# Tuning a nanobody against a Methanobacteriales protein

A phenylalanine on a beta strand offers its ring to the nanobody's CDR2, in a site that mixes nonpolar and charged side chains. It belongs to the target, a dinitrogenase iron-molybdenum cofactor biosynthesis domain-containing protein from Methanobacteriales. None of these nanobodies has been made or assayed; all structures and outcomes are computed.

Target sequence: MKIAVASTDGKVIDLHFGDANRFLIFELEDGEGKFQEMREKTSIPLNNHQERWVASIDLINDCKAVLCNKIGDEPTIELRKLGIKPIQLDCDVKDAIEECSKHLLN

Starting nanobody (VHH): EVQLVESGGGLVQPGRSLTLSCAASGFPVGFWYVGWYRQAPGKQRELVAAIIAEFTAYADSVKGRFTISRDNAKNSIYLQMNSLRPEDTALYYCAADNGYSFTWYWGQGTQVTVSS

In silico complex, binder last:
């Protein structure tokens, strides 16, 4: 199962979901998370708040969860409709992936 | 100025090993997404291996044979290529991306040719 992490440098979860220019994709297996790829928005930053979080959803719509520092109510509702669990965290990426591996798999 | 300089390519026989090096300057390799990409004639450029923070990723075709590593003190990235096959023949590029811009930085590439 895939999870997305909103992080600039892969060390801490530091990005707002809608403002994130990149997501790190991890595959969870047997209590471990394996880094699979980095996904980036390919265009000039959008001025419209809704367009920004829609673009974020489009990048990670195959994931089962997204870890971010902050997320607004509208994108939260939309992610849940898509079966994607939004998780708001302020911690190291390594720790978050380890914790998600324990809970998301079981 | 960001620069990436690859070295270590060459002609090798199938089943042999080769180590590629990428000397980076103008940025700290420990903070950026860095990796190796390759392009064979007539094919699209593809990811071989990447590293960000403590995480590494590999293309399925090279898992178990290739190992990416980073030396922050030397500001360098390496690709250990074992059990080389003819289909590994390609121009190999070192690449970097800082996550704050839409600009990728690429080396000029080093040729790896695997043939009898």
């Amino acid at each position: 199962m895939k999870i997305a992490v909103a992080s600039t440098d892969g060390k801490v979860i530091d990005l707002h979901f809608g403002d994130a220019n990149r997501f790190l994709i991890f595959e969870l297996e047997d209590g471990e998370g394996k880094f699979q790829e980095m996904r980036e928005k390919t265009s000039i930053p959008l001025n419209n708040h809704q367009e920004r979080w829609v673009a974020s959803i489009d990048l990670i719509n195959d994931c089962k969860a997204v870890l971010c520092n902050k997320i607004g109510d509208e994108p939260t509702i939309e992610l849940r409709k898509l079966g994607i669990k939004p998780i708001q965290l302020d911690c190291d990426v390594k720790d978050a992936i380890e914790e998600c591996s324990k809970h998301l798999l079981n | 100025e960001v620069q990436l300089v690859e070295s270590g390519g060459g002609l090798v026989q199938p089943g042999r090993s080769l180590t590629l090096s990428c000397a980076a300057s103008g940025f700290p390799v420990g903070f950026w997404y860095v990796g190796w990409y390759r392009q064979a004639p007539g094919k699209q450029r593809e990811l071989v291996a990447a590293i960000i923070a403590e995480f590494t990723a590999y293309a399925d075709s090279v898992k178990g044979r290739f190992t990416i590593s980073r030396d922050n003190a030397k500001n360098s990235i390496y690709l250990q290529m074992n059990s080389l096959r003819p289909e590994d023949t390609a121009l190999y590029y070192c690449a970097a991306d800082n996550g704050y811009s839409f600009t990728w930085y690429w080396g000029q590439g080093t040729q790896v040719t695997v043939s009898s």

Numbering is sequential along each chain and follows no antibody scheme. Each round mutates the best design so far and is judged against it. Mutated residues are always the binder's.

1. D97 in CDR3 forms a salt bridge with target R22 but also lies near the like charge of target E40. What does D97L do?

Prediction: It is expected to enhance affinity greatly, and is carried forward. L97 rests against R22, and the backbones of binder G99 and S101 gain hydrogen bonds to that arginine. Relief from repulsion by E40, together with these new contacts, probably outweighs the lost salt bridge.

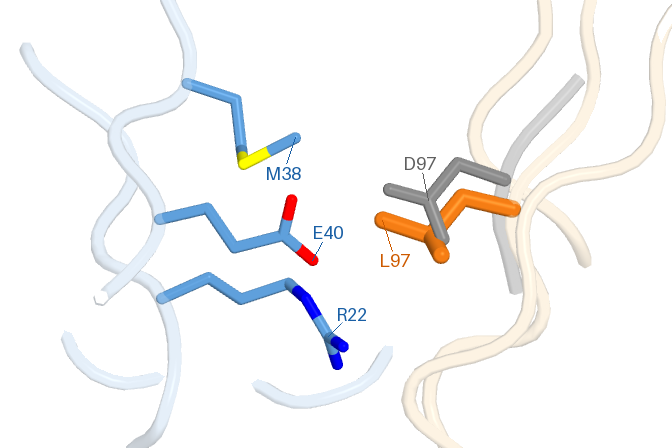
D97L near target R22, M38 and E40, with the old side chain gray, the new one orange and target residues blue. Only one of the repeated predictions is pictured each time, with dashes for its possible hydrogen bonds; the discussion ignores those that don't recur across predictions.

2. T56 in CDR2 only grazes target F35. How does T56H fare?

Prediction: Computed binding is essentially unchanged, and threonine stays. Histidine makes the same glancing contact, which suggests that this side chain contributes little to the interface.

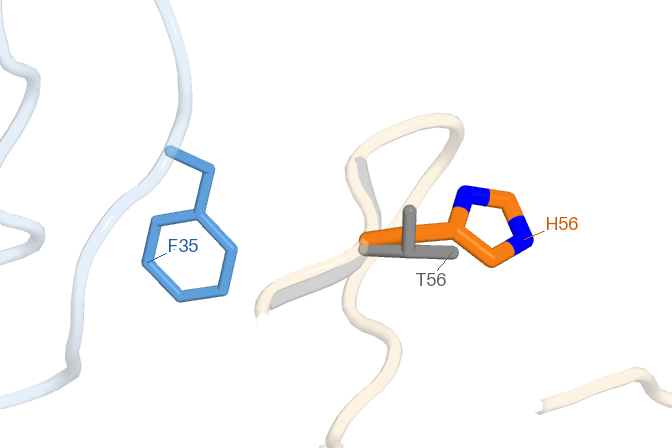
T56H beside target F35.

3. Y33 in CDR1 lies against target M38. What follows from Y33E?

Prediction: The mutation is computed to be highly unfavorable. The variant cannot be placed reliably on the target, so its contacts are unknown. An aromatic ring is a good partner for methionine, and a carboxylate that prefers water is probably a poor substitute.

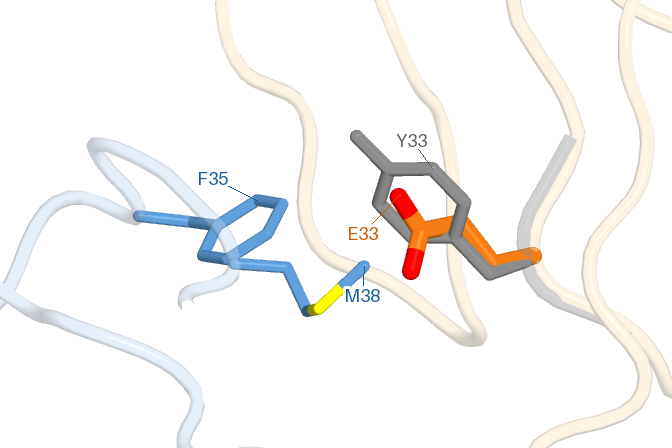
Y33E laid onto the earlier design's pose, with target F35 and M38.

4. S101 in CDR3 hydrogen-bonds to target R22 through its backbone. What is the effect of S101R?

Prediction: It is predicted to impair binding. The hydrogen bond disappears, and R101 hardly reaches R22. A positive side chain may be unwelcome so near the target's arginine.

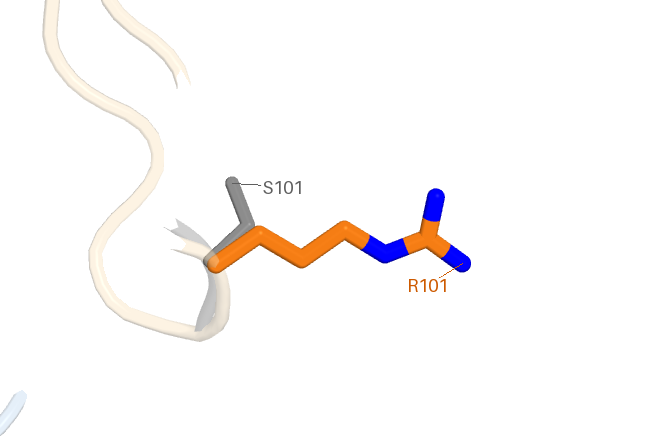
S101R, with no target residue close enough to be drawn.

5. G99, in the same loop, also makes a backbone hydrogen bond to target R22. What happens with G99W?

Prediction: Modelled binding is sharply reduced, and no dependable bound arrangement emerges. Glycine fits tight spaces and allows unusual backbone angles, so tryptophan may crowd the target or distort the loop.

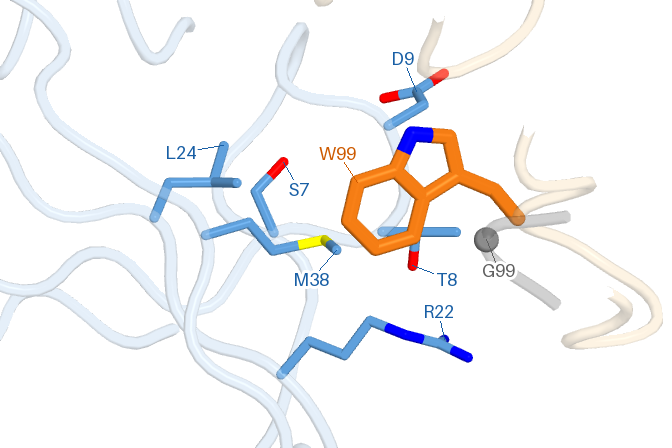
G99W among target T8, D9, R22, L24 and M38.

6. Back in CDR2, T56 still sits at the fringe of target F35. Does T56F change anything?

Prediction: The mutation is computed to be roughly neutral and is not kept. Phenylalanine, like histidine, only brushes F35. Being near an aromatic residue is apparently not enough for a new ring to pack against it.

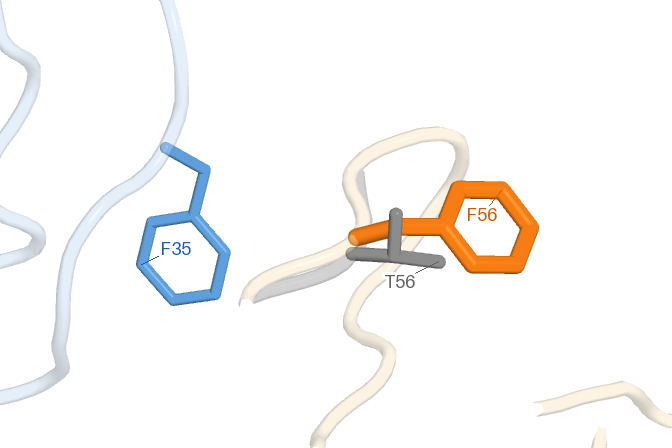
T56F next to target F35.

7. W104 in CDR3 covers target M38 and hydrogen-bonds to target E40. How does W104K compare?

Prediction: It is expected to reduce affinity severely. K104 forms a salt bridge with E40 but leaves M38. Elsewhere, binder L97 meets M38 and the backbone of binder N98 bonds to target R22. These gains seem unable to replace an indole, which supplies a broad nonpolar face and a hydrogen-bond donor at once.

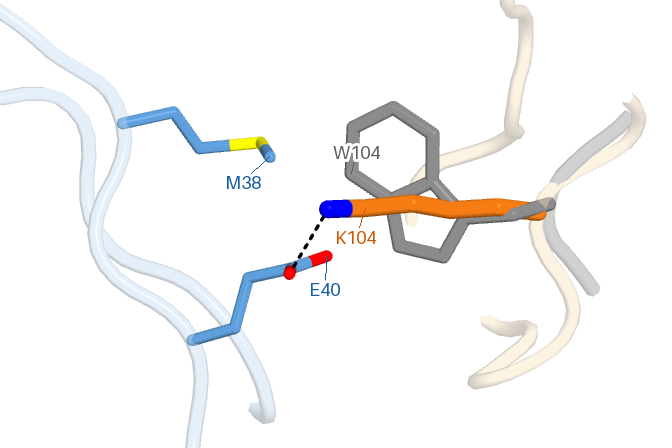
W104K with target M38 and E40.

8. F102 in CDR3 leans on target N21 and I44. What comes of F102Y?

Prediction: Expected binding stays about the same, so the mutation is set aside. Y102 hydrogen-bonds to the backbone of N21 and packs against target N21 and R22, while binder Y33 and L97 pick up target F35 and M38, respectively. However, binder G99 and S101 lose their backbone bonds to R22, and the gains and losses may cancel.

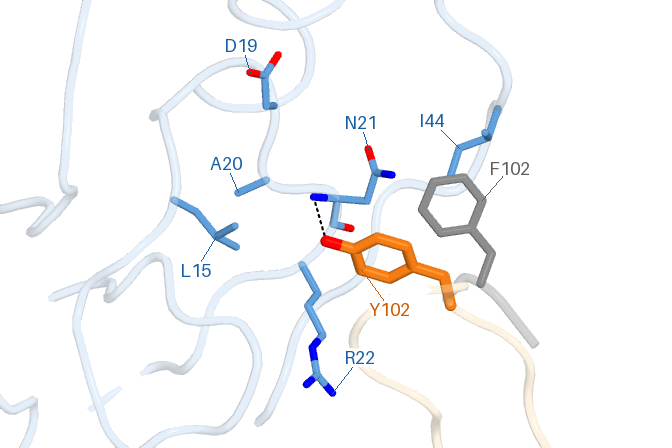
F102Y amid target D19, N21, R22 and I44.

9. F55 in CDR2 nestles among target F26, F35, V93 and K94. What does F55H bring?

Prediction: This round is computed to be unfavorable. H55 keeps F26 and F35, touches target G10 and hydrogen-bonds to its backbone, but loses the helix residues V93 and K94. The smaller, more polar ring probably fills this largely nonpolar pocket less well.

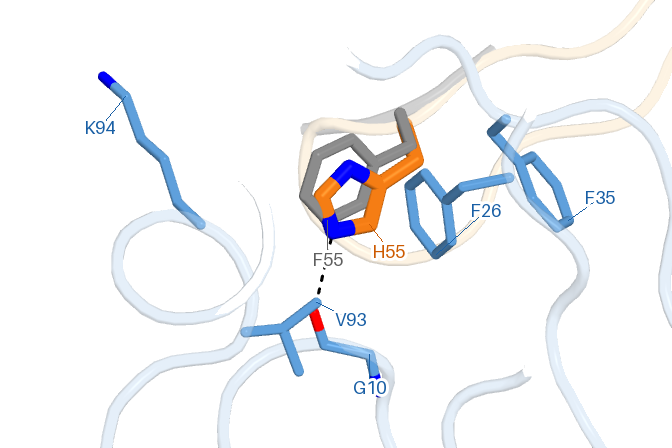
F55H surrounded by target G10, F26, F35, V93 and K94.

10. A53 in CDR2 sits against G10 in a target loop. How does the design respond to A53E?

Prediction: The mutation is predicted to impair binding. E53 retains G10 and reaches target K11, though without a salt bridge. The added contact does not explain the decline; perhaps a carboxylate held so close to the loop sheds water without compensation.

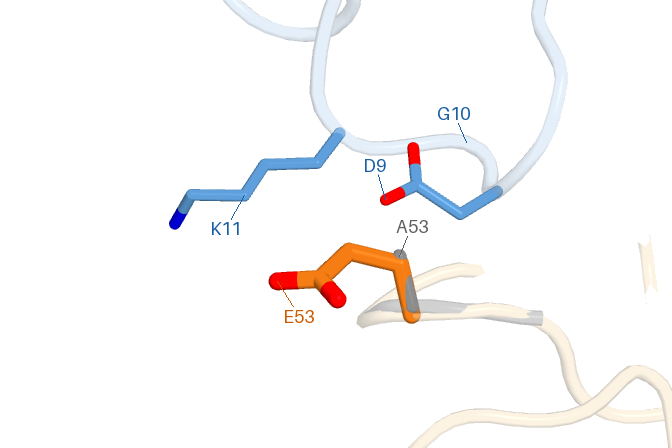
A53E alongside target D9, G10 and K11.

11. I52 in CDR2 contacts target D9, G10, L24 and F35. Where does I52N lead?

Prediction: Computed binding is greatly reduced, and the variant's position on the target is too uncertain to read contacts from. Asparagine is similar in size but differs in shape and polarity, so it likely cannot reproduce isoleucine's fit against L24 and F35.

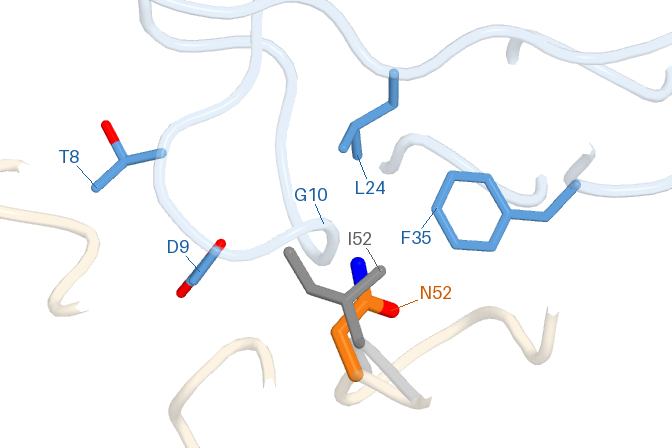
I52N superimposed on the earlier design's pose, near target D9, G10, L24 and F35.

12. G30 in CDR1 makes only faint contact with target K11. What does G30E do?

Prediction: It is expected to enhance affinity, and joins D97L in the best design so far. E30 still only skims K11, and binder F102 loses contact with target I44, so the contacts offer no clear explanation. Longer-range attraction between glutamate and lysine is a plausible one.

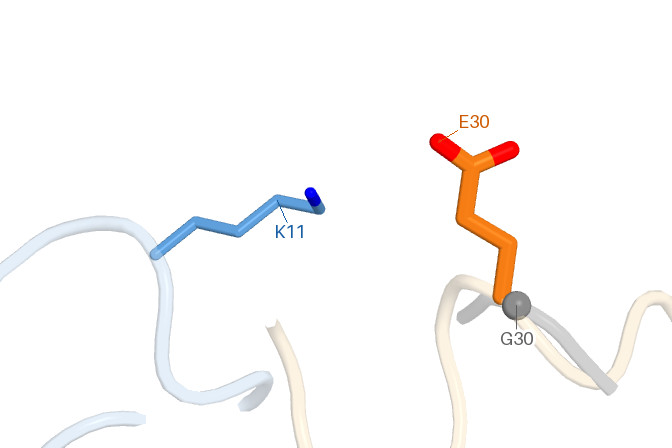
G30E near target K11.

13. Its CDR1 neighbor F31 rests on target K11. What is the result of F31D?

Prediction: Modelled binding is about unchanged, and phenylalanine remains. D31 trades the packing for a salt bridge with K11. Lysine has both a hydrocarbon stem and a charged tip, and engaging either seems to serve similarly here.

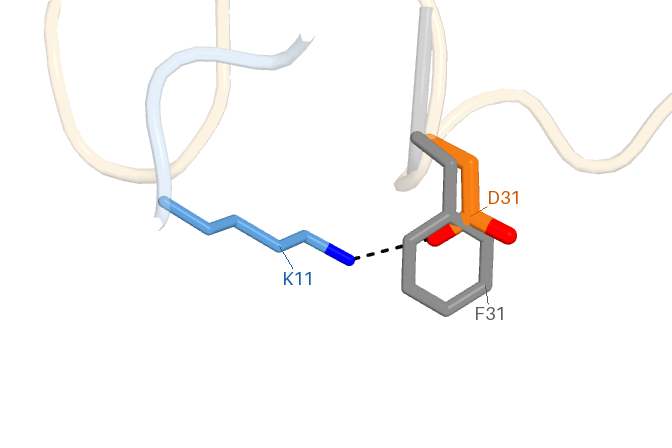
F31D beside target K11.

14. A57 in CDR2 is tucked against F35 and Q36 on a target strand. How does A57P turn out?

Prediction: Proline is computed to be strongly unfavorable, and yields no trustworthy model of the complex. Its ring restricts the backbone and removes the amide hydrogen, either of which could upset a close approach to the strand.

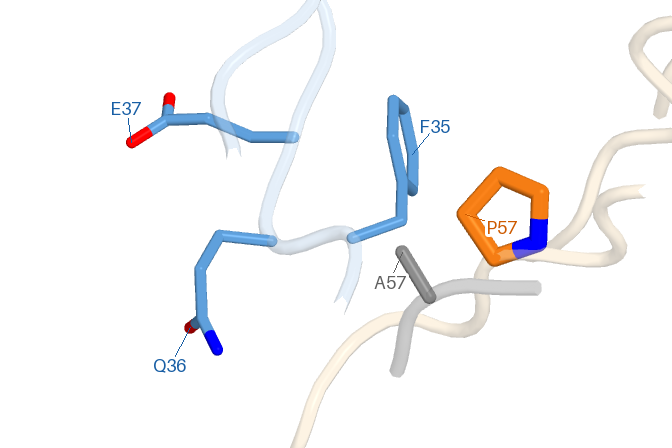
A57P with target F35, Q36 and E37.

15. Binder F55 still spans target F26, F35, V93 and K94. What about F55Y?

Prediction: The mutation is expected to leave affinity much as it is, and is not adopted. Y55 packs against F26, F35 and V93 and hydrogen-bonds to the backbone of K94, while binder E54 loses its packing against that lysine. Set beside histidine, this suggests that a six-membered aromatic ring is what matters.

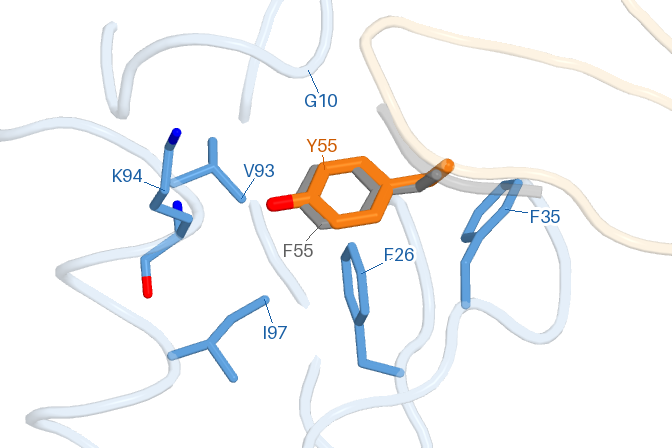
F55Y among target F26, F35, V93 and K94.

16. Binder A57 presents just a methyl group to target F35 and Q36. What happens with A57L?

Prediction: It is predicted to impair binding substantially. L57 keeps both contacts and adds target E37, while binder F102 and W104 gain packing against target R22 and E40, respectively. Yet R22 loses its contact with binder L97 and its backbone bonds with binder G99 and S101. Extra bulk in CDR2 may shift the nanobody enough to disturb CDR3.

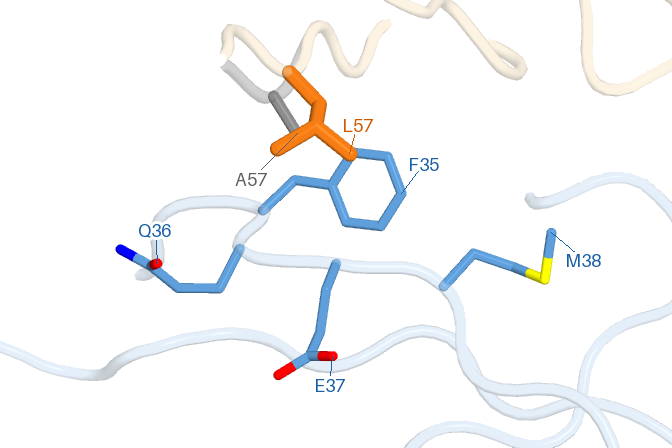
A57L alongside target F35, Q36, E37 and M38.

17. Binder I52 lies between the target's D9 and G10 loop and its strand residues L24 and F35. How does I52L fare?

Prediction: Expected binding is greatly reduced. L52 holds D9, G10 and L24 but loses F35, and packing against target E40 passes from binder F102 to W104. Because leucine is an isomer of isoleucine, the likely issue is shape, specifically where the side chain branches.

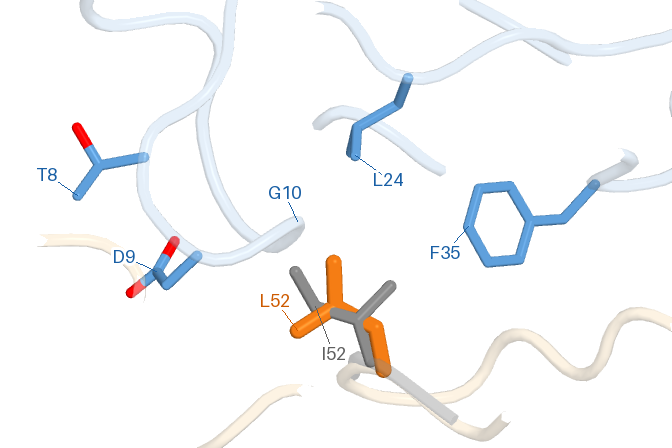
I52L near target D9, G10, L24 and F35.

18. In the best design so far, F102 in CDR3 touches target N21, E40 and S43. What follows from F102D?

Prediction: The mutation is computed to be favorable and is kept. D102 hydrogen-bonds to N21 and forms a salt bridge with target R22. Binder W104 gains packing against E40, while binder S101 loses its backbone bond to R22. This polar patch probably suits a complementary charge better than either aromatic ring.

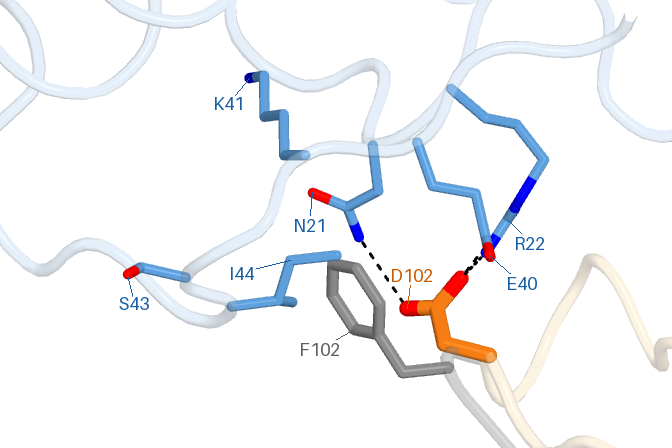
F102D amid target N21, R22, E40 and S43.

The best design overall is D97L+G30E+F102D, with predicted binding greatly improved over the start.

Final sequence: EVQLVESGGGLVQPGRSLTLSCAASGFPVEFWYVGWYRQAPGKQRELVAAIIAEFTAYADSVKGRFTISRDNAKNSIYLQMNSLRPEDTALYYCAALNGYSDTWYWGQGTQVTVSS

Its interface is modelled with confidence, and here binder E30 does form a salt bridge with target K11.

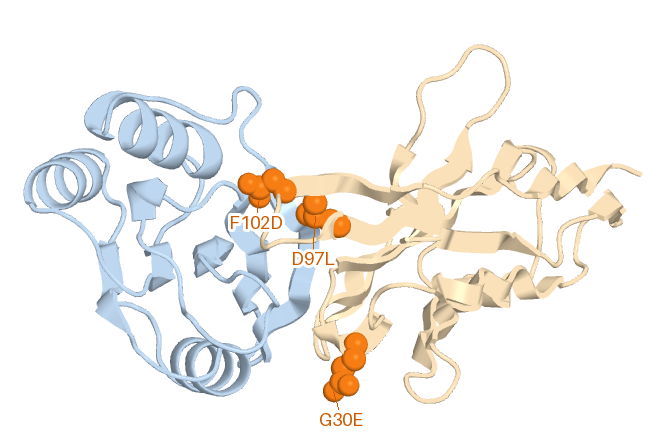
The final complex, with the target pale blue, the binder pale orange and side chains that differ from the start as orange spheres.

The predictions favor a binder with a closely fitted nonpolar center. Around target F35, that means isoleucine at binder position 52, phenylalanine or tyrosine at 55, and alanine at 57, with another alanine at 53 against target G10. Target M38 is best served by the aromatic binder residues Y33 and W104, the latter also bonding to target E40.

Around target R22, the preferred binder has leucine at 97, glycine at 99 and aspartate at 102. Near target K11, glutamate is favored at 30, while 31 accepts phenylalanine or aspartate. Position 56 is indifferent to the replacements tried.

The computed results argue against charged replacements at binder positions 33, 53 and 104, an acid at 97, arginine at 101 and histidine at 55. They also disfavor bulk at 57 or 99, proline at 57, and even a modest change of shape at 52.